# Designing a nanobody against UPF0102 protein UT39_C0006G0036

Target, UPF0102 protein UT39_C0006G0036 from Candidatus Woesebacteria: MKKNSSDKGKVGESYASLLLKKNGYKIVNKNFRSRFGEIDIVAEKDGYTYFCEVKTRWGVSFGHPEEAVNKLKLDKIKKTIDYYLQQKSGSYTSARILVIAQIINNGSLAYQKLIIVD

Starting nanobody, numbered sequentially along the chain: QVQLQESGGGLVQAGGSLRLSCAASGRTDDIIPMGWFRQAPGKEREFVATIIWDDDITYYTDSVKGRFTISRDNAKNTVYLQMNSLKPDDTAVYYCAAQELKVGETEYGRGDYYWGQGTQVTVSS

Predicted starting complex, target first:
Amino acid sequence: MKKNSSDKGKVGESYASLLLKKNGYKIVNKNFRSRFGEIDIVAEKDGYTYFCEVKTRWGVSFGHPEEAVNKLKLDKIKKTIDYYLQQKSGSYTSARILVIAQIINNGSLAYQKLIIVD
Amino acid sequence: QVQLQESGGGLVQAGGSLRLSCAASGRTDDIIPMGWFRQAPGKEREFVATIIWDDDITYYTDSVKGRFTISRDNAKNTVYLQMNSLKPDDTAVYYCAAQELKVGETEYGRGDYYWGQGTQVTVSS
Repeated sequence: MKKNSSDKGKVGESYASLLLKKNGYKIVNKNFRSRFGEIDIVAEKDGYTYFCEVKTRWGVSFGHPEEAVNKLKLDKIKKTIDYYLQQKSGSYTSARILVIAQIINNGSLAYQKLIIVD
Repeated sequence: QVQLQESGGGLVQAGGSLRLSCAASGRTDDIIPMGWFRQAPGKEREFVATIIWDDDITYYTDSVKGRFTISRDNAKNTVYLQMNSLKPDDTAVYYCAAQELKVGETEYGRGDYYWGQGTQVTVSS
């Protein structure tokens, strides 16, 4: 089975990582997976840990990808955050969920937006 | 303020190879994704390949996948396009492009591209 989305997914995560770095975030992990779900990017800034979901649309001329994170997806993200923080043994930090909405058209970035959830 | 200079174009037989270079000069600290576009006579400019600065992730349009390779030399601010197994349909003016990403902005528009002058690639049968 062909997984063309892995190439496009990598491009999307690369643009998202670049946006985060240029806005002062420090990337500390990528593509963290657990039995509860996955986190695209884990980043730190100003004493907070940001658990980032990257939403990318390709070649769209319709609405932007600022879709709300539904409750089921949010619950899975929260469980994965708990699992990640458990592995940080003894650490206590303030966690936030961050959504990076972006559009890539013809291989080029056409739109990006950072959305803090909660 | 950013200048892009392409080189390496020319005439080549079908099945041959060419290597394009694009050197960036001027204020380059805000320009990170670089790539190649091409425009054949009577057609719109189309995307060919891109390389993203921080992690060297590349992406290619389907018609060149497996034949073209984009790479970069950060010390020289130069991006290369190695074109193998060239076909007459690859005949076009090839343009280097660089995308400016401004620090502190959360939305970006199409006005942030810098373009080179173009270099002609002609593939004869």

All structures and binding effects described here are predicted by computation, not measured.

## CDR2 and CDR3

Trial 1. Binder D54 forms a salt bridge with target K21, and binder Y108 rests against target L109 and Q112. What does D54->K + Y108->L do?

Result: The pair is predicted to weaken binding, so the starting nanobody remains the working design. The variant cannot be placed reliably. Replacing the salt bridge with facing positive charges is a plausible cause, though neither mutation is isolated.

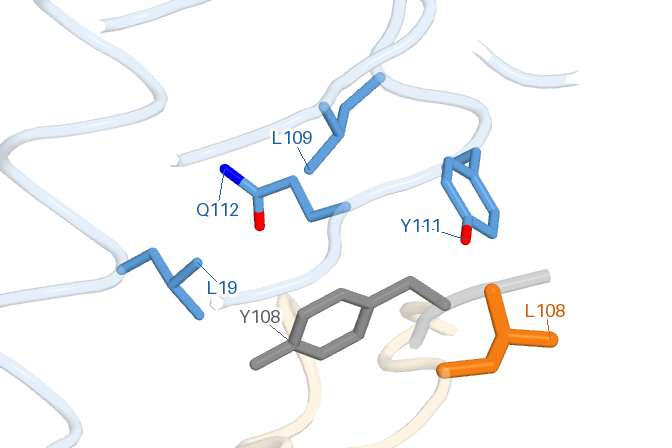
Y108->L near target L19, L109, Y111 and Q112, overlaid on the earlier pose, with the old side chain gray, the new one orange and the target blue. Dashes in these pictures mark polar contacts in a single prediction; the description keeps to bonds found in a majority of the models.

Trial 2. Binder I52 lies against target V11, S14 and Y15, L101 against target L18 and K22, and Y108 against target L109 and Q112. How does I52->D + L101->W + Y108->R fare?

Result: The modelled interface deteriorates sharply, and the variant is dropped. With no dependable pose, one can only suspect the cost of burying aspartate or fitting a bulky tryptophan.

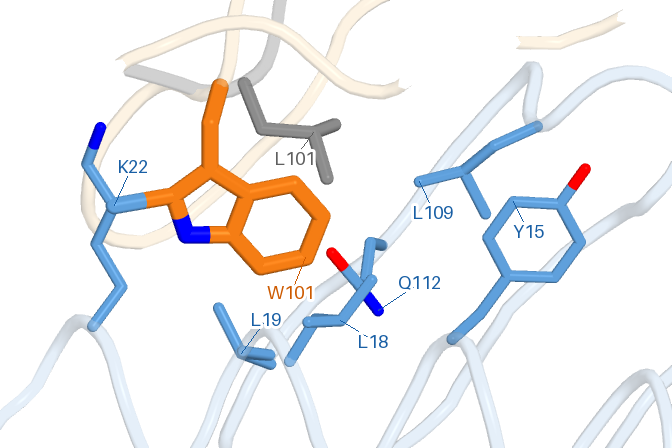
L101->W near target Y15, L18, L19 and K22.

Trial 3. Binder E105 only grazes target L19 and N23, while Y108 contacts target L109 and Q112. What follows from E105->D + Y108->E?

Result: The predicted effect is about neutral, and the working design stays. D105 makes no lasting contact, E108 brushes target Y111, and binder E107 lets go of that tyrosine. The ring at 108 seems dispensable.

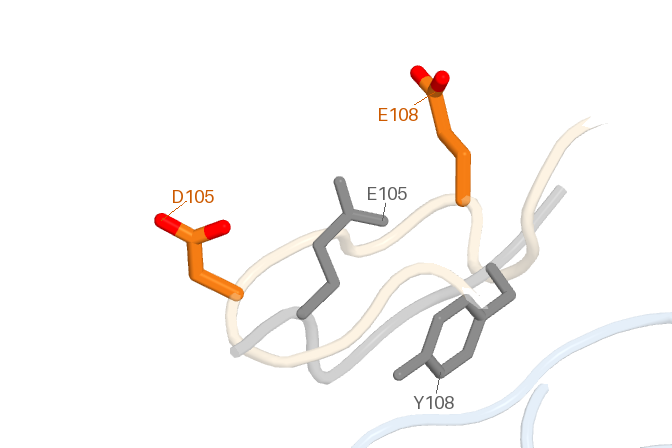
Y108->E + E105->D, with the old binder overlaid on the new pose and no target residue near enough to draw.

Trial 4. Binder L101 sits against target L18 and K22, and D112 has no stable partner. What is the effect of L101->Y + D112->R?

Result: The pair is predicted to strengthen binding and enters the working design. Y101 lies against target L19 and K22 and hydrogen-bonds to N23, while R112 finds no steady partner. Binder D29 gains a backbone hydrogen bond to target K22, though binder Q99 loses target L109. Tyrosine's ring and hydroxyl plausibly suit this partly polar patch, but arginine's charge could also contribute.

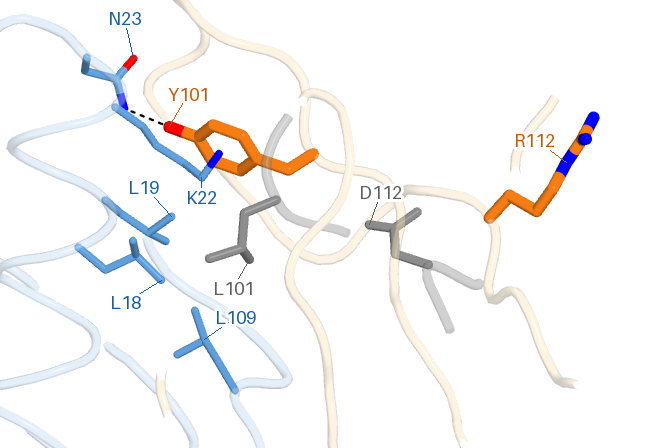
L101->Y + D112->R, with target L18, L19, K22, N23 and L109.

## CDR1 and the target helix

Trial 5. Binder P33 now only skims target Y15, and I57 covers target K10, V11 and S14. How does P33->N + I57->V compare?

Result: The modelled interaction gets stronger, and both mutations are carried forward. N33 hydrogen-bonds to target Y15, V57 keeps the isoleucine's partners, and binder Q99 regains its bond to the target L109 backbone. The asparagine amide, offering a bond that proline's side chain cannot, is the likelier contributor.

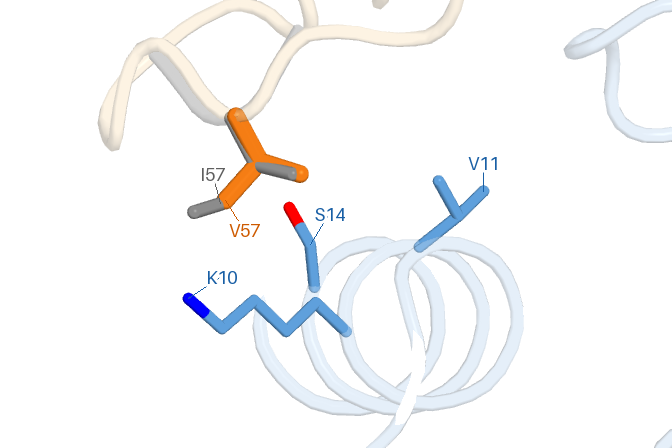
I57->V beside target K10, V11 and S14.

Trial 6. Binder I32 nestles among target Y15, L18, K22 and L109, I52 meets target V11, S14 and Y15, and E107 meets target Y111 and K113. What happens with I32->R + I52->L + E107->L?

Result: The predicted effect is negative, and the set is discarded. R32 sits near the like-charged target K22, L52 loses S14, and L107 has no lasting contact. Repulsion in place of nonpolar packing at 32 may explain much of this.

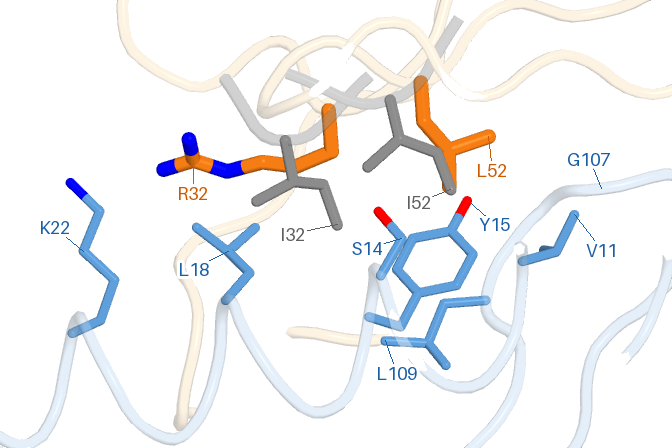
I52->L + I32->R, with target V11, S14, Y15, L18 and K22.

Trial 7. Binder Y59 contacts target D7, K8, V11 and W58, and Y108 shares a backbone hydrogen bond with target Q112. What comes of removing their hydroxyls through Y59->F + Y108->F?

Result: The pair is predicted to be tolerated without a clear gain, and is not kept. F59 retains the same partners, and F108 lies along target L109 through Q112. Neither hydroxyl appears necessary.

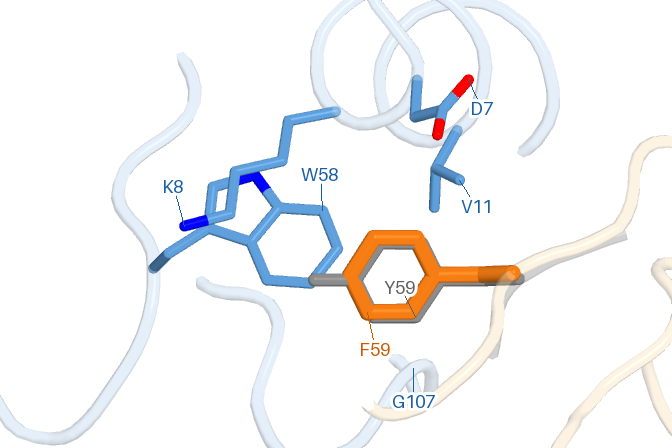
Y59->F beside target D7, K8, V11 and W58.

Trial 8. Binder I32 touches target Y15, L18, K22 and L109, and V57 touches target K10, V11 and S14. What does I32->A + V57->S bring?

Result: The modelled interaction gets weaker, so the working design stands. A32 scarcely reaches target Y15 and L18, while S57 trades its packing for a hydrogen bond to S14. That bond probably cannot repay the nonpolar contact lost at these positions.

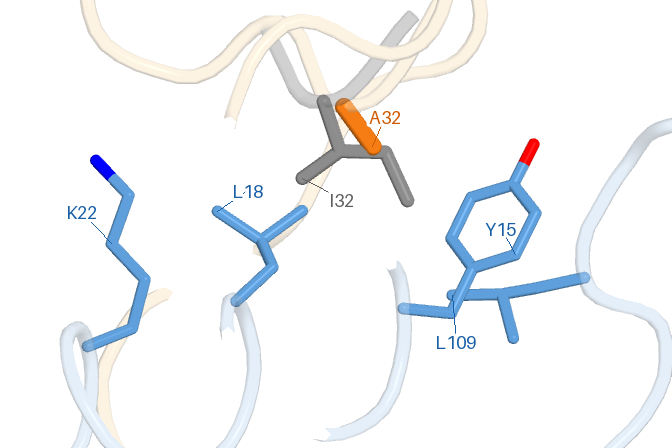
I32->A near target Y15, L18, K22 and L109.

## The target's strands and adjoining loop

Trial 9. Binder T50 leans on target G107, and T106 makes a backbone hydrogen bond with target L114. How does T50->A + T106->N turn out?

Result: These mutations are predicted to be damaging and are set aside. Both new residues keep only faint contact with those partners. Alanine may be too short, and the branched threonine may help hold CDR3 in an extended, bond-forming shape.

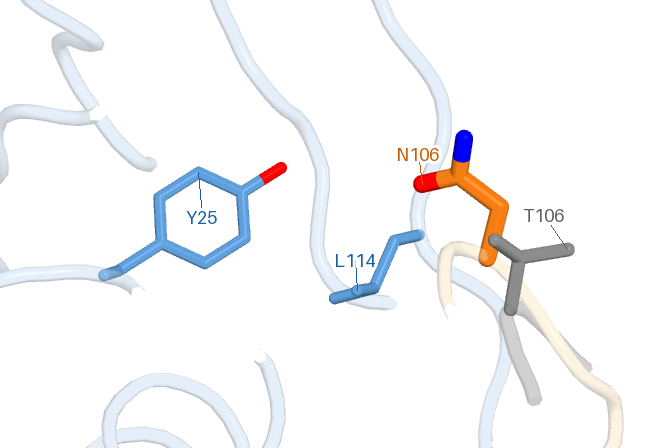
T106->N near target Y25 and L114.

## The helix face and its lysines

Trial 10. Binder I31 grazes target K22, V57 covers target K10, V11 and S14, and Y113 hydrogen-bonds to target S108. What is the effect of I31->D + V57->E + Y113->Q?

Result: The predicted effect is strongly negative, and nothing is kept. No trustworthy pose emerges. Despite nearby K10, glutamate may fit poorly against target V11, although the other mutations could share responsibility.

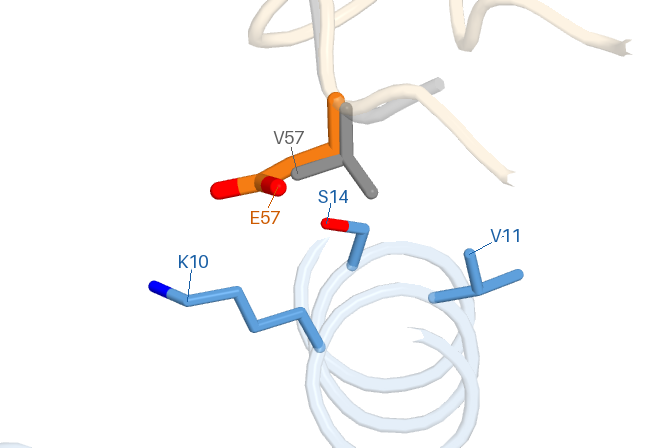
V57->E near target K10, V11 and S14.

Trial 11. Binder D30 lightly touches target K22, and N33 hydrogen-bonds to target Y15. What does D30->Y + N33->E do?

Result: The pair is predicted to weaken binding greatly and is dropped. The pose is too uncertain to show why. Glutamate may be too long or too charged for position 33, and removing an acid near target K22 may add to the cost.

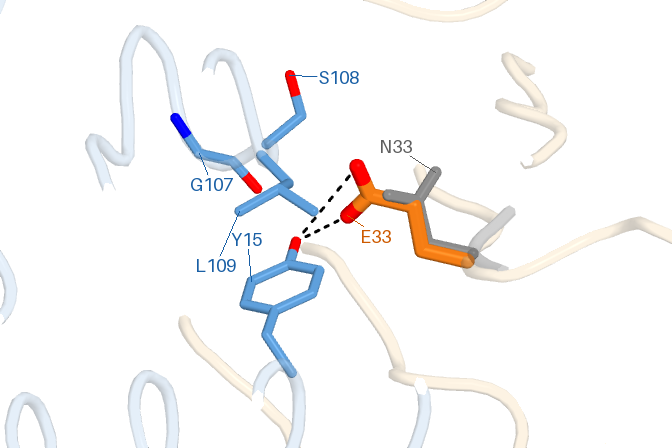
N33->E near target Y15, G107, S108 and L109.

Trial 12. Binder D29 makes a backbone hydrogen bond to target K22, and Y101 contacts target L19 and bonds to N23. What follows from D29->S + Y101->L?

Result: The modelled interaction is about as strong as before, and the working design is unchanged. Both new residues make only glancing contacts, but binder D30 forms a salt bridge with target K22. That may compensate, and it cautions against crediting tyrosine alone for trial 4.

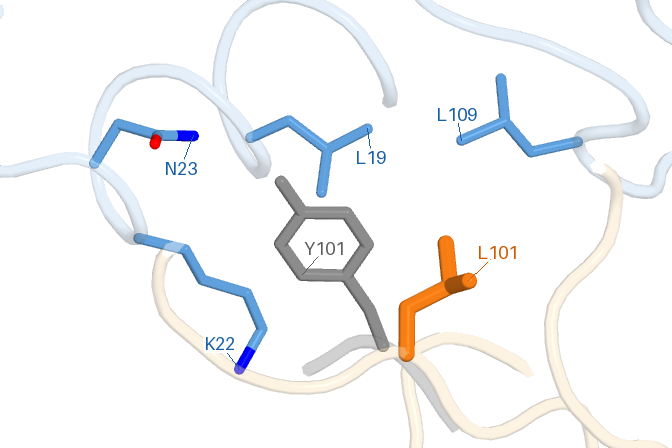
Y101->L near target L19, K22, N23 and L109.

## CDR3 along the target strand

Trial 13. Binder E107 lies against target Y111 and K113, G109 brushes target A110 and Y111, and Y113 hydrogen-bonds to target S108. How does E107->L + G109->N + Y113->D fare?

Result: The modelled interface improves, and all three join the working design. L107 contacts target L109, Y111 and Q112 and pairs backbones with Q112. N109 pairs backbones with target A110, while D113 has no steady partner. Replacing flexible glycine may help CDR3 align with the strand. L107 found no such contacts in trial 6, so its fit seems to depend on context.

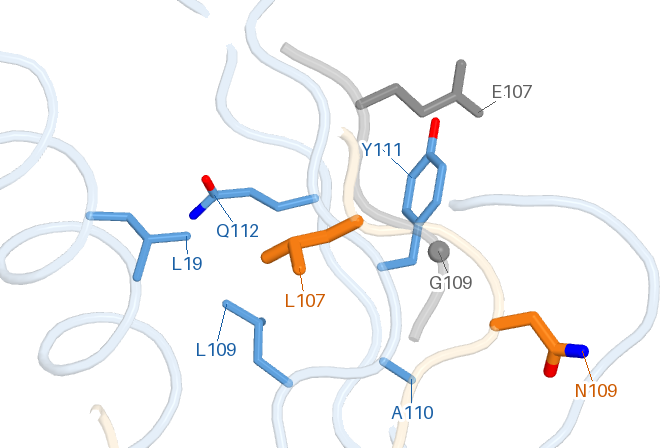
E107->L + G109->N near target L109, A110, Y111 and Q112, with the old binder overlaid on the new pose.

## Packing around target Y15 and L19

Trial 14. Binder I32 contacts target L18, L19 and K22, and N33 bonds to target Y15. Binder Y101 meets target L19 and K22 and bonds to N23. What happens with I32->A + N33->F + Y101->L?

Result: The set is predicted to be severely damaging and is discarded. It yields no reliable pose. Since L101 was tolerated in trial 12, suspicion falls on lost packing at 32 and a bulky ring replacing the amide at 33.

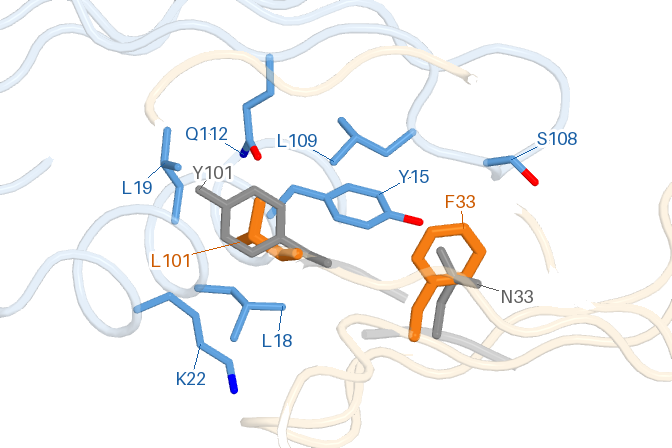
Y101->L + N33->F, with target Y15, L18, L19, K22 and L109.

Trial 15. Binder I52 rests on target V11, S14 and Y15, and Y108 on target H64 and Y111. What does I52->T + Y108->E change?

Result: Predicted binding hardly shifts, and the working design stays. T52 loses target V11 but keeps S14 and Y15, adding a hydrogen bond to S14. E108 still touches target Y111. Threonine's branched shape and hydroxyl may offset the lost packing.

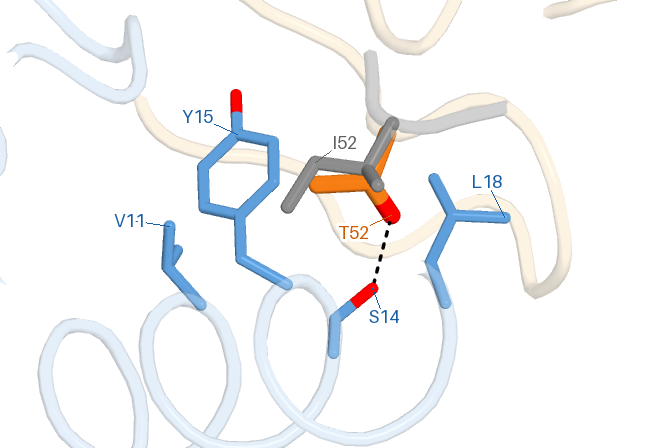
I52->T beside target V11, S14, Y15 and L18.

## What this target wants

The best design comes from trial 13 and is predicted to bind far more strongly than the start. It carries P33->N + I57->V + L101->Y + E107->L + G109->N + D112->R + Y113->D.

Final nanobody: QVQLQESGGGLVQAGGSLRLSCAASGRTDDIINMGWFRQAPGKEREFVATIIWDDDVTYYTDSVKGRFTISRDNAKNTVYLQMNSLKPDDTAVYYCAAQEYKVGETLYNRGRDYWGQGTQVTVSS

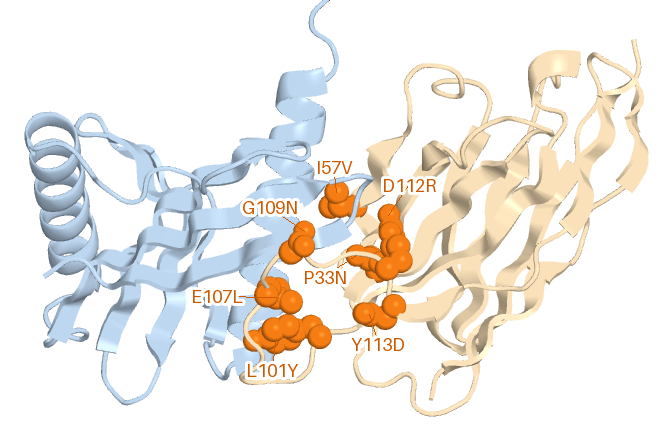
The final complex, with the target pale blue, the binder pale orange and side chains that differ from the start as orange spheres.

Along the target helix, the predictions favor isoleucine at binder 32 against L18, L19 and K22, and asparagine at 33 bonding to Y15. They favor branched side chains at binder 52 and 57 near target V11 and S14. An aromatic ring at binder 59 covers target V11 and W58, and tyrosine at 101 reaches target N23, though leucine can be tolerated there. Salt bridges join binder D54 to target K21 and binder K65 to target D7.

Along the target strand, the predictions favor backbone pairing of binder L107 with Q112, and of binder N109 and R110 with A110. Binder F37, F47, T50 and R112 meet target N106 through S108. Position 108 of the binder is permissive, and tyrosine at 113 is not essential.

The features to avoid, all inferred from combined mutations, are positive charges facing target K21 or K22, acids at binder 33, 52 or 57, a bulky ring at 33, and alanine at 32. The predictions also favor keeping the threonines at binder 50 and 106.